# Substitutions in a minibinder against a DUF4440 domain-containing protein

The target is a DUF4440 domain-containing protein from Flavobacteriales.

Target sequence: MKKLIVLLCLICFCNTYAQSNEEDDIKAINKVLKKQRIAWSNNNLEEFMEGYWKSDSLKFYGSNGVTYGWDNTLERYQKAYPTKNHTGKLSFRINDVTKISEGAYYVLGEYHIKREVGNADGIFMIILKKINGEWKIIADTST

Starting binder sequence: MSRLQEAYEAAAQALRNAADVIEESGGDPSPEQEAEILEHLRQASENLQLYDQYRRVQQREAAQQ

A model of the two together, with the target as the first chain:
Amino acid sequence: MKKLIVLLCLICFCNTYAQSNEEDDIKAINKVLKKQRIAWSNNNLEEFMEGYWKSDSLKFYGSNGVTYGWDNTLERYQKAYPTKNHTGKLSFRINDVTKISEGAYYVLGEYHIKREVGNADGIFMIILKKINGEWKIIADTST
Amino acid sequence: MSRLQEAYEAAAQALRNAADVIEESGGDPSPEQEAEILEHLRQASENLQLYDQYRRVQQREAAQQ
Repeated sequence: MKKLIVLLCLICFCNTYAQSNEEDDIKAINKVLKKQRIAWSNNNLEEFMEGYWKSDSLKFYGSNGVTYGWDNTLERYQKAYPTKNHTGKLSFRINDVTKISEGAYYVLGEYHIKREVGNADGIFMIILKKINGEWKIIADTST
Repeated sequence: MSRLQEAYEAAAQALRNAADVIEESGGDPSPEQEAEILEHLRQASENLQLYDQYRRVQQREAAQQ
């Protein structure tokens, strides 16, 4: 009887903890994306890049091929979006936020940029890892 | 349609495959693991471009009806 009760409590506790942890992870990941959306819409590409892993190992695949590293990715964005008229107002449609493993998620979504120089939209697929307590994008494929 | 969904699912699976290698490496991939990650990401990008092409064609056709 006592061993069964202890086992049931452990199973219940583990399930509750796992569910709460994933909900907290998704909430934190959504905060990263929200901060990126706001920074981009304020023409602050450096703050936008704070969502990315600051490492030479960051992998960014766009329609023009791969860019390696945080600094090179920032430069690529600065060249493609040189003024506030190019960054415009960003919004996201998040289609899927899925746990891969502990401390690793992917996000599948759409981006939309409203701007006078011509609206832009596309698809993004990103991998995030929890690094030193913070969620960072370590790989990004987008159109 | 079937091609649209297949392209999306292939892109997502390739992305997941890249993530698995990254995690297996503990964030410090060997040269061989780095090559695997890059190939999976290339496949994800290729399928995502196809998905985007099919989606845009579908949107154009719907707007003409």

All structures and effects on binding described here come from computation, and none has been measured experimentally.

## Contacts along both binder helices

The variant p.Tyr8Met + p.Arg55Met is predicted to weaken binding relative to the starting design, which remains the parent sequence. In helix 1, binder Tyr8 rests against target Met125, whereas methionine only grazes it. In helix 2, binder Arg55 forms a salt bridge with target Asp121, and its uncharged replacement finds no lasting partner. Either change could account for the loss.

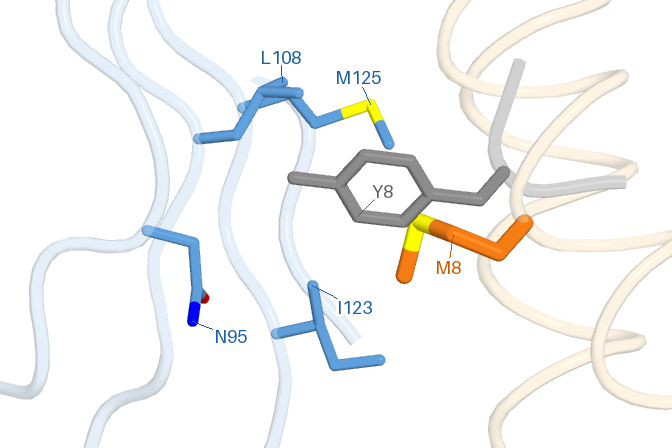
Substitution p.Tyr8Met near target Leu108, Ile123 and Met125, with the old side chain in gray, the new one in orange and target residues in blue. Throughout, dashed lines are the polar contacts of just the one model drawn; a bond that most other predictions lack is treated as absent in the text.

With p.Leu38Tyr + p.Arg42Met, computed binding goes down. Binder Leu38 lies against target Lys59 and Tyr68 and makes a backbone hydrogen bond to target Tyr61, while tyrosine in its place only leans on Tyr61. Binder position 42 contacts that same ring as either arginine or methionine. This points toward position 38 as the cause, although the two substitutions are not separated.

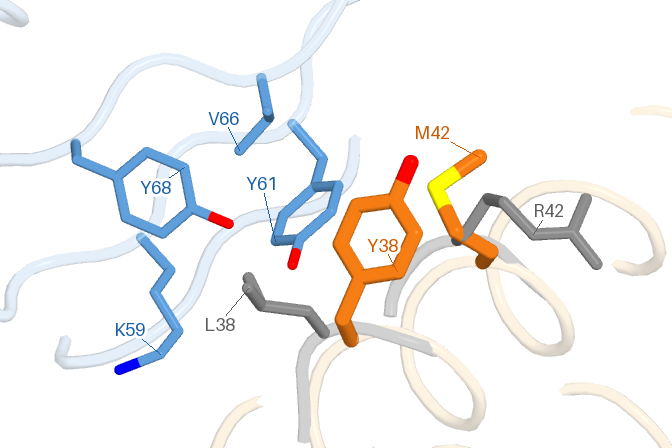
Substitutions p.Leu38Tyr + p.Arg42Met beside target Lys59, Tyr61, Val66 and Tyr68.

Substitution p.Ile37Ala gives a predicted loss. Neither side chain touches the target consistently, and the variant even adds a hydrogen bond from binder Ser45 to target Thr141, so the contacts do not explain the result.

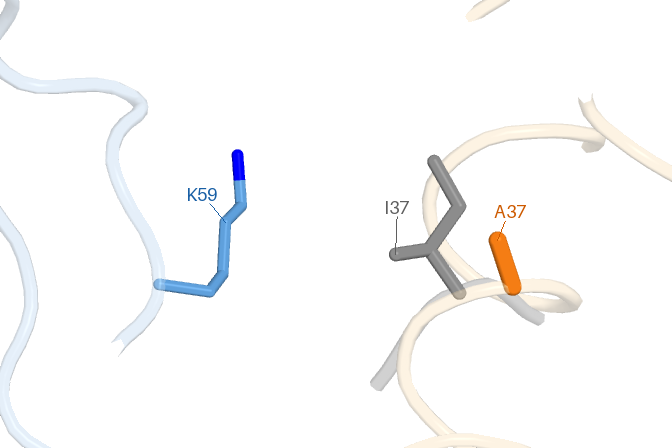
Substitution p.Ile37Ala shown with target Lys59.

## The target strands bearing Lys59 and Met125

For p.Leu41Ala, the predicted loss is large. Binder Leu41 sits among target Lys59, Tyr61 and Ala139, and with alanine there the binder can no longer be placed reliably. A methyl group is probably too small to cover the nonpolar surface that leucine buries.

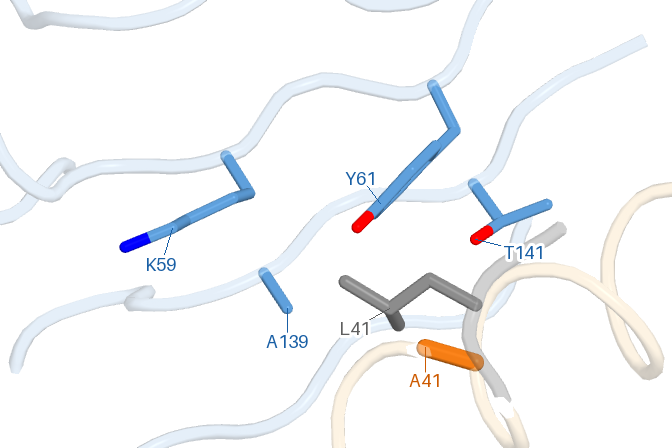
Substitution p.Leu41Ala among target Lys59, Tyr61, Ala139 and Thr141.

The pair p.Arg16Gln + p.Glu34Leu is predicted to weaken binding greatly. In the parent sequence, binder Arg16 lies against target Tyr106, and binder Glu34 forms a salt bridge with target Lys59. Both charges are removed, but the modelled complex is too uncertain to show which matters more.

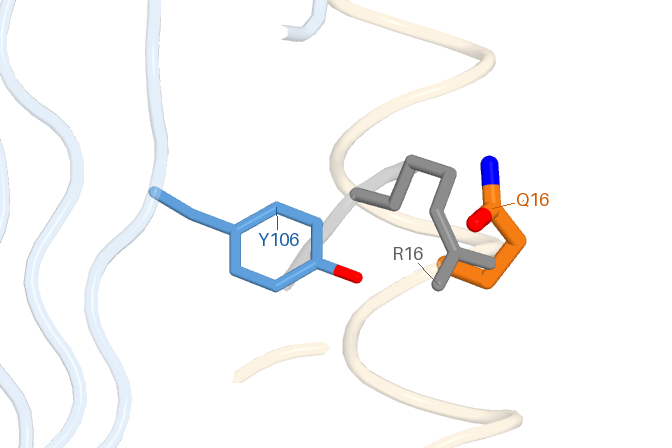
Substitution p.Arg16Gln next to target Tyr106.

With p.Leu15Tyr + p.Leu38Val, computed binding goes up sharply, and this variant becomes the parent sequence. Binder Leu15 contacts target Tyr106, Met125 and Ile127. Tyrosine instead spans target Leu108, Met125, Ile126, Ile127 and Thr141, hydrogen bonding to Thr141 and the Met125 backbone. A ring tipped with a hydroxyl plausibly suits this nonpolar patch and its polar edge. Binder Val38 retains only the contact with target Lys59. The contacts suggest that the tyrosine drives the gain, but this variant cannot divide the credit.

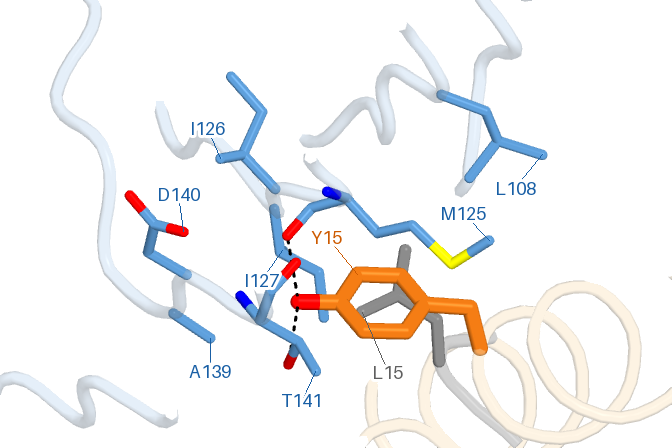
Substitution p.Leu15Tyr with target Leu108, Met125, Ile126, Ile127 and Thr141.

On this new parent sequence, p.Leu41Phe brings a large predicted loss. Binder Leu41 here rests on target Tyr61, and phenylalanine also reaches target Lys59, Ile127 and Ala139. Meanwhile, binder Tyr8 and Ala11 both leave target Met125. The larger ring may disturb how the two helices sit, despite touching more of the target locally.

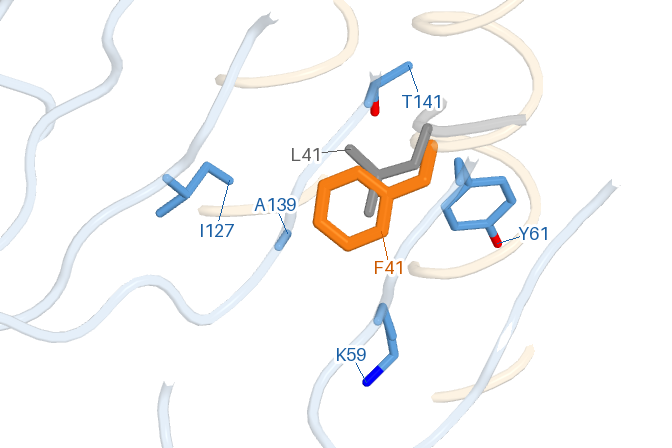
Substitution p.Leu41Phe among target Lys59, Tyr61, Ile127 and Ala139.

Made alone, p.Glu34Leu sends computed binding far down. The salt bridge from binder Glu34 to target Lys59 gives way to a glancing contact. Leucine cannot complement the lysine's positive charge, which suggests that the acidic group is important and may also help explain the earlier result for p.Arg16Gln + p.Glu34Leu.

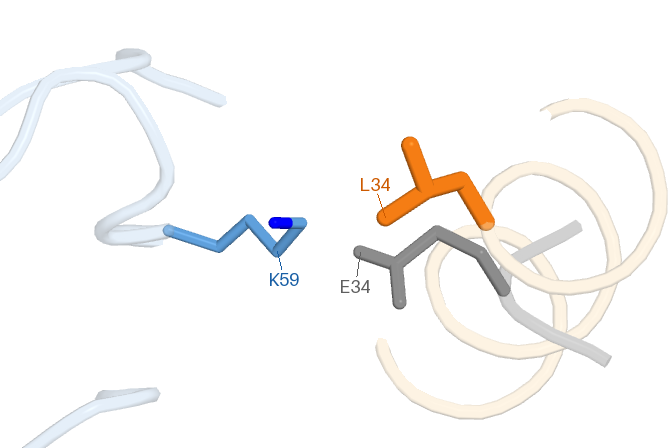
Substitution p.Glu34Leu facing target Lys59.

The variant p.Tyr15Leu + p.Gln58Arg is predicted to weaken binding. Restoring binder Leu15 recovers the contact with target Tyr106 but gives up the hydrogen bonds to target Met125 and Thr141. Binder position 58 has no stable partner as either residue, so removal of the tyrosine is the likelier cause.

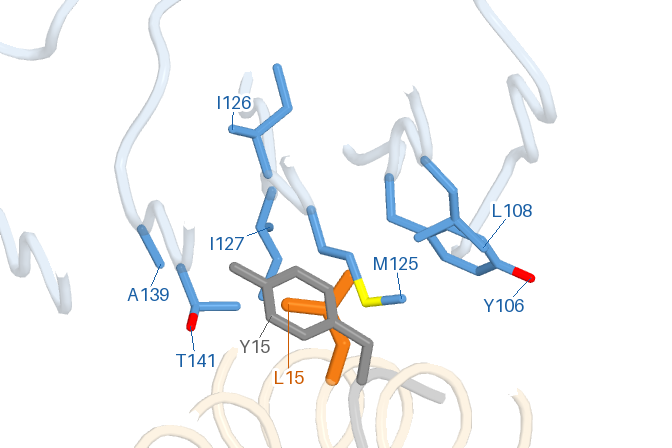
Substitution p.Tyr15Leu with target Tyr106, Met125, Ile127 and Thr141.

## Around target Thr141 and the neighbouring strands

Substitution p.Gln49Tyr produces a large predicted loss. Binder Gln49 only brushes target Gly62 and Ser63, whereas tyrosine presses against target Ser63 and Thr143. As with p.Leu41Phe, binder Tyr8 and Ala11 come away from target Met125, so added bulk on helix 2 may unsettle helix 1.

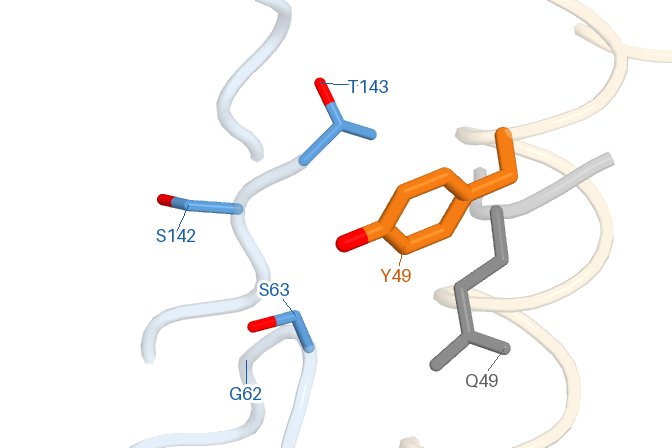
Substitution p.Gln49Tyr near target Gly62, Ser63, Ser142 and Thr143.

After p.Ala44Val, computed binding goes down steeply. Binder Ala44 scarcely reaches target Thr141, and valine makes fuller contact with it. However, binder Ala11 loses target Met125, and binder Tyr15 loses target Leu108. The space may be too tight for a branched side chain, and valine also favors a helix less than alanine does.

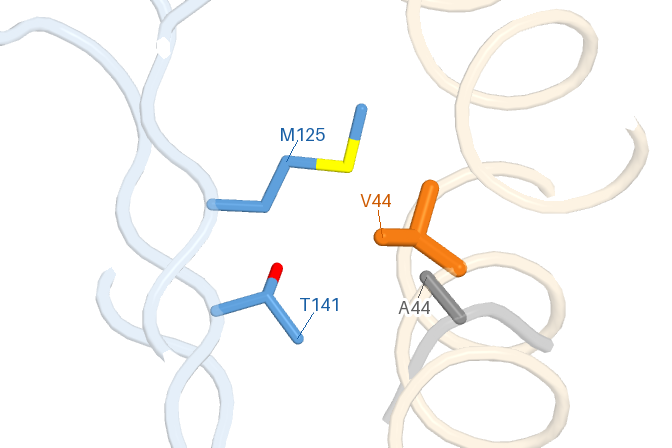
Substitution p.Ala44Val beside target Met125 and Thr141.

Together, p.Ala11Thr + p.Glu34Phe are predicted to weaken binding severely. Threonine adds bulk and polarity where binder Ala11 meets target Met125, and phenylalanine removes the charge that pairs with target Lys59. No dependable bound arrangement emerges. The outcome agrees with a need for binder Glu34 but leaves the effect of threonine unresolved.

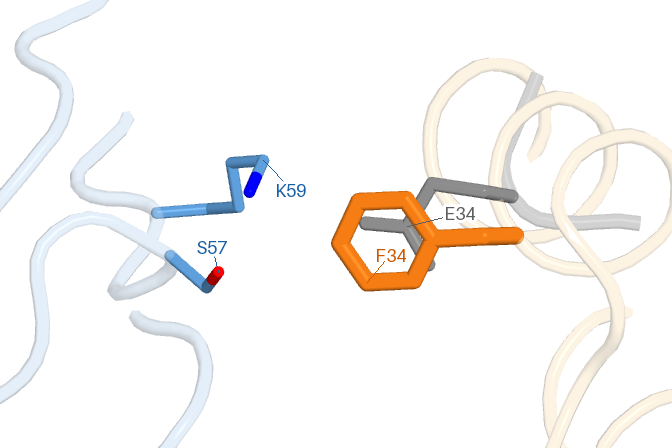
Substitution p.Glu34Phe with target Ser57 and Lys59.

For p.Tyr15Leu + p.Leu41Phe, there is a large predicted loss. Binder Leu15 keeps nonpolar contacts with target Leu108, Met125 and Ile127 and adds Tyr106, but lacks the tyrosine's hydrogen bonds. Binder Phe41 trades target Tyr61 for Ile127, Ala139 and Thr141. A smaller residue at binder position 15 therefore does not appear to rescue the phenylalanine.

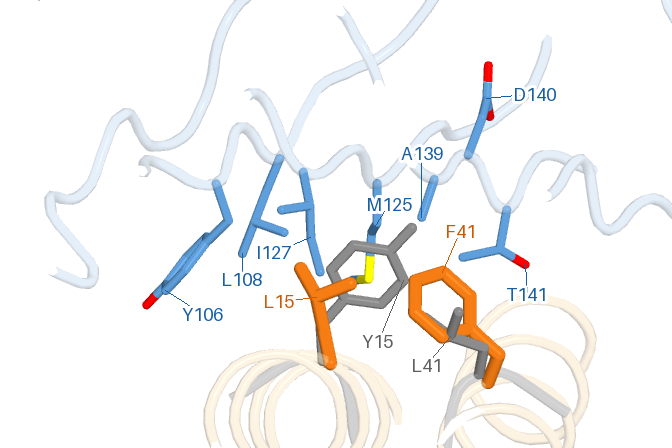
Substitutions p.Tyr15Leu + p.Leu41Phe among target Tyr106, Met125, Ile127, Ala139 and Thr141.

The combination p.Leu48Arg + p.Tyr51Ser lowers computed binding greatly. Binder Leu48 covers target Ile123, Met125 and Thr141 through Thr143, while binder Tyr51 also lies on target Ile123. The variant yields no trustworthy complex. Placing a charge against this partly hydrophobic surface and removing an adjacent ring could each contribute.

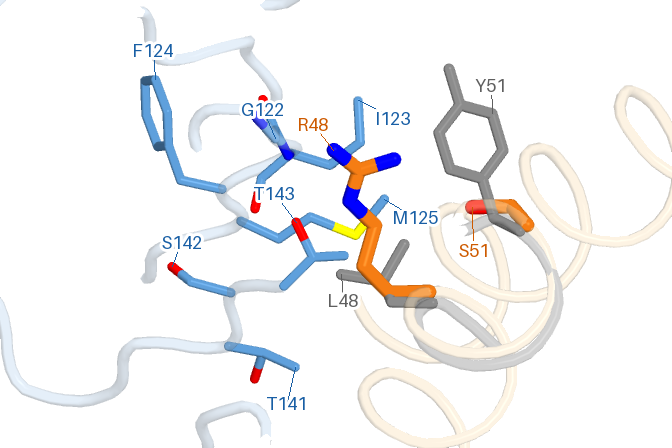
Substitutions p.Leu48Arg + p.Tyr51Ser laid onto the earlier design's pose, near target Ile123, Met125, Thr141 and Thr143.

With p.Tyr15Asn + p.Gln49Leu, the predicted loss is large. Binder Asn15 still touches target Met125 and Ile127 but makes none of the tyrosine's hydrogen bonds, presumably because it is too short. Binder Leu49 contacts target Thr143 in place of Gly62 and Ser63. Polarity alone seems insufficient at binder position 15, although the second substitution may share responsibility.

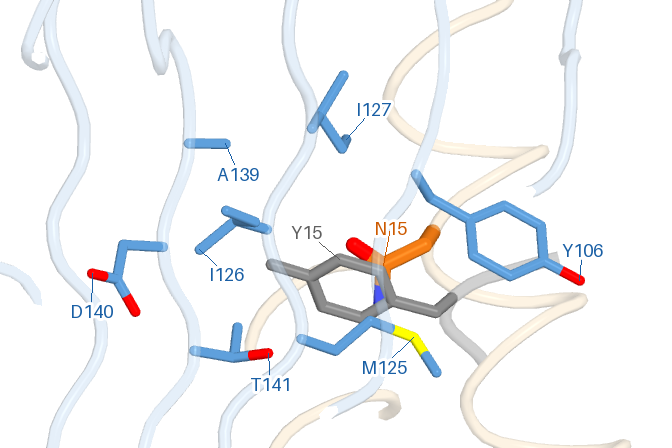
Substitution p.Tyr15Asn with target Met125, Ile126, Ile127 and Thr141.

## Helix 1 near target Ile100

Substitution p.Ala19Tyr is predicted to strengthen binding and is carried forward. Binder Ala19 contacts target Ile100 and Tyr106. Tyrosine extends across target Ile100, Ala104, Ile127 and Ile138 and hydrogen bonds to target Lys129, again pairing nonpolar coverage with a polar anchor. The binder also shifts, and its Tyr8 leaves target Ile123 and Met125 to hydrogen bond with target Asp96 and Tyr106. Similar movements of binder Tyr8 accompany several predicted losses, so that rearrangement alone is unlikely to decide the outcome.

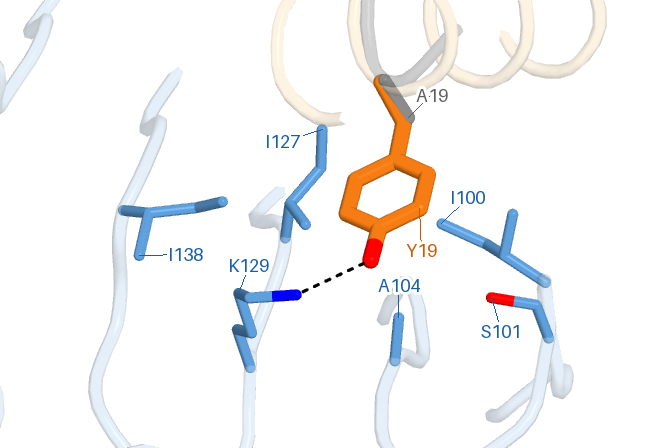
Substitution p.Ala19Tyr, with the old binder laid onto the new pose, near target Ile100, Ala104, Ile127, Lys129 and Ile138.

## The interface as a whole

The best design carries p.Leu15Tyr + p.Ala19Tyr + p.Leu38Val. It shows a large predicted gain over the starting design, and its interface is modelled with confidence.

Final binder sequence: MSRLQEAYEAAAQAYRNAYDVIEESGGDPSPEQEAEIVEHLRQASENLQLYDQYRRVQQREAAQQ

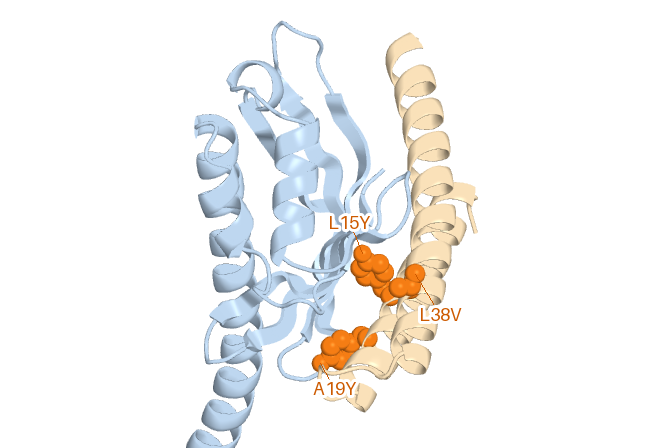
The whole final complex, with the target in pale blue, the binder in pale orange and side chains that differ from the start as orange spheres.

On helix 1, the predictions favor tyrosines at binder positions 15 and 19, where the rings cover hydrophobic strand residues around target Ile127 and the hydroxyls can reach polar partners. Variants with leucine or asparagine at position 15 fare worse, though always alongside another substitution.

On helix 2, they favor glutamate at binder position 34 opposite target Lys59, a small residue at 44, and leucine at 41, where both alanine and phenylalanine give large predicted losses. Binder Val38 sits among target Tyr61, Val66 and Tyr68, but its own contribution is untested. Paired substitutions also support keeping hydrophobic binder Leu48 and aromatic Tyr51 over target Met125 and Ile123, and basic binder Arg55 near target Asp121.

The predictions disfavor removing these salt bridges or adding bulk at binder positions 41, 44 and 49, where more local contact comes with weaker computed binding.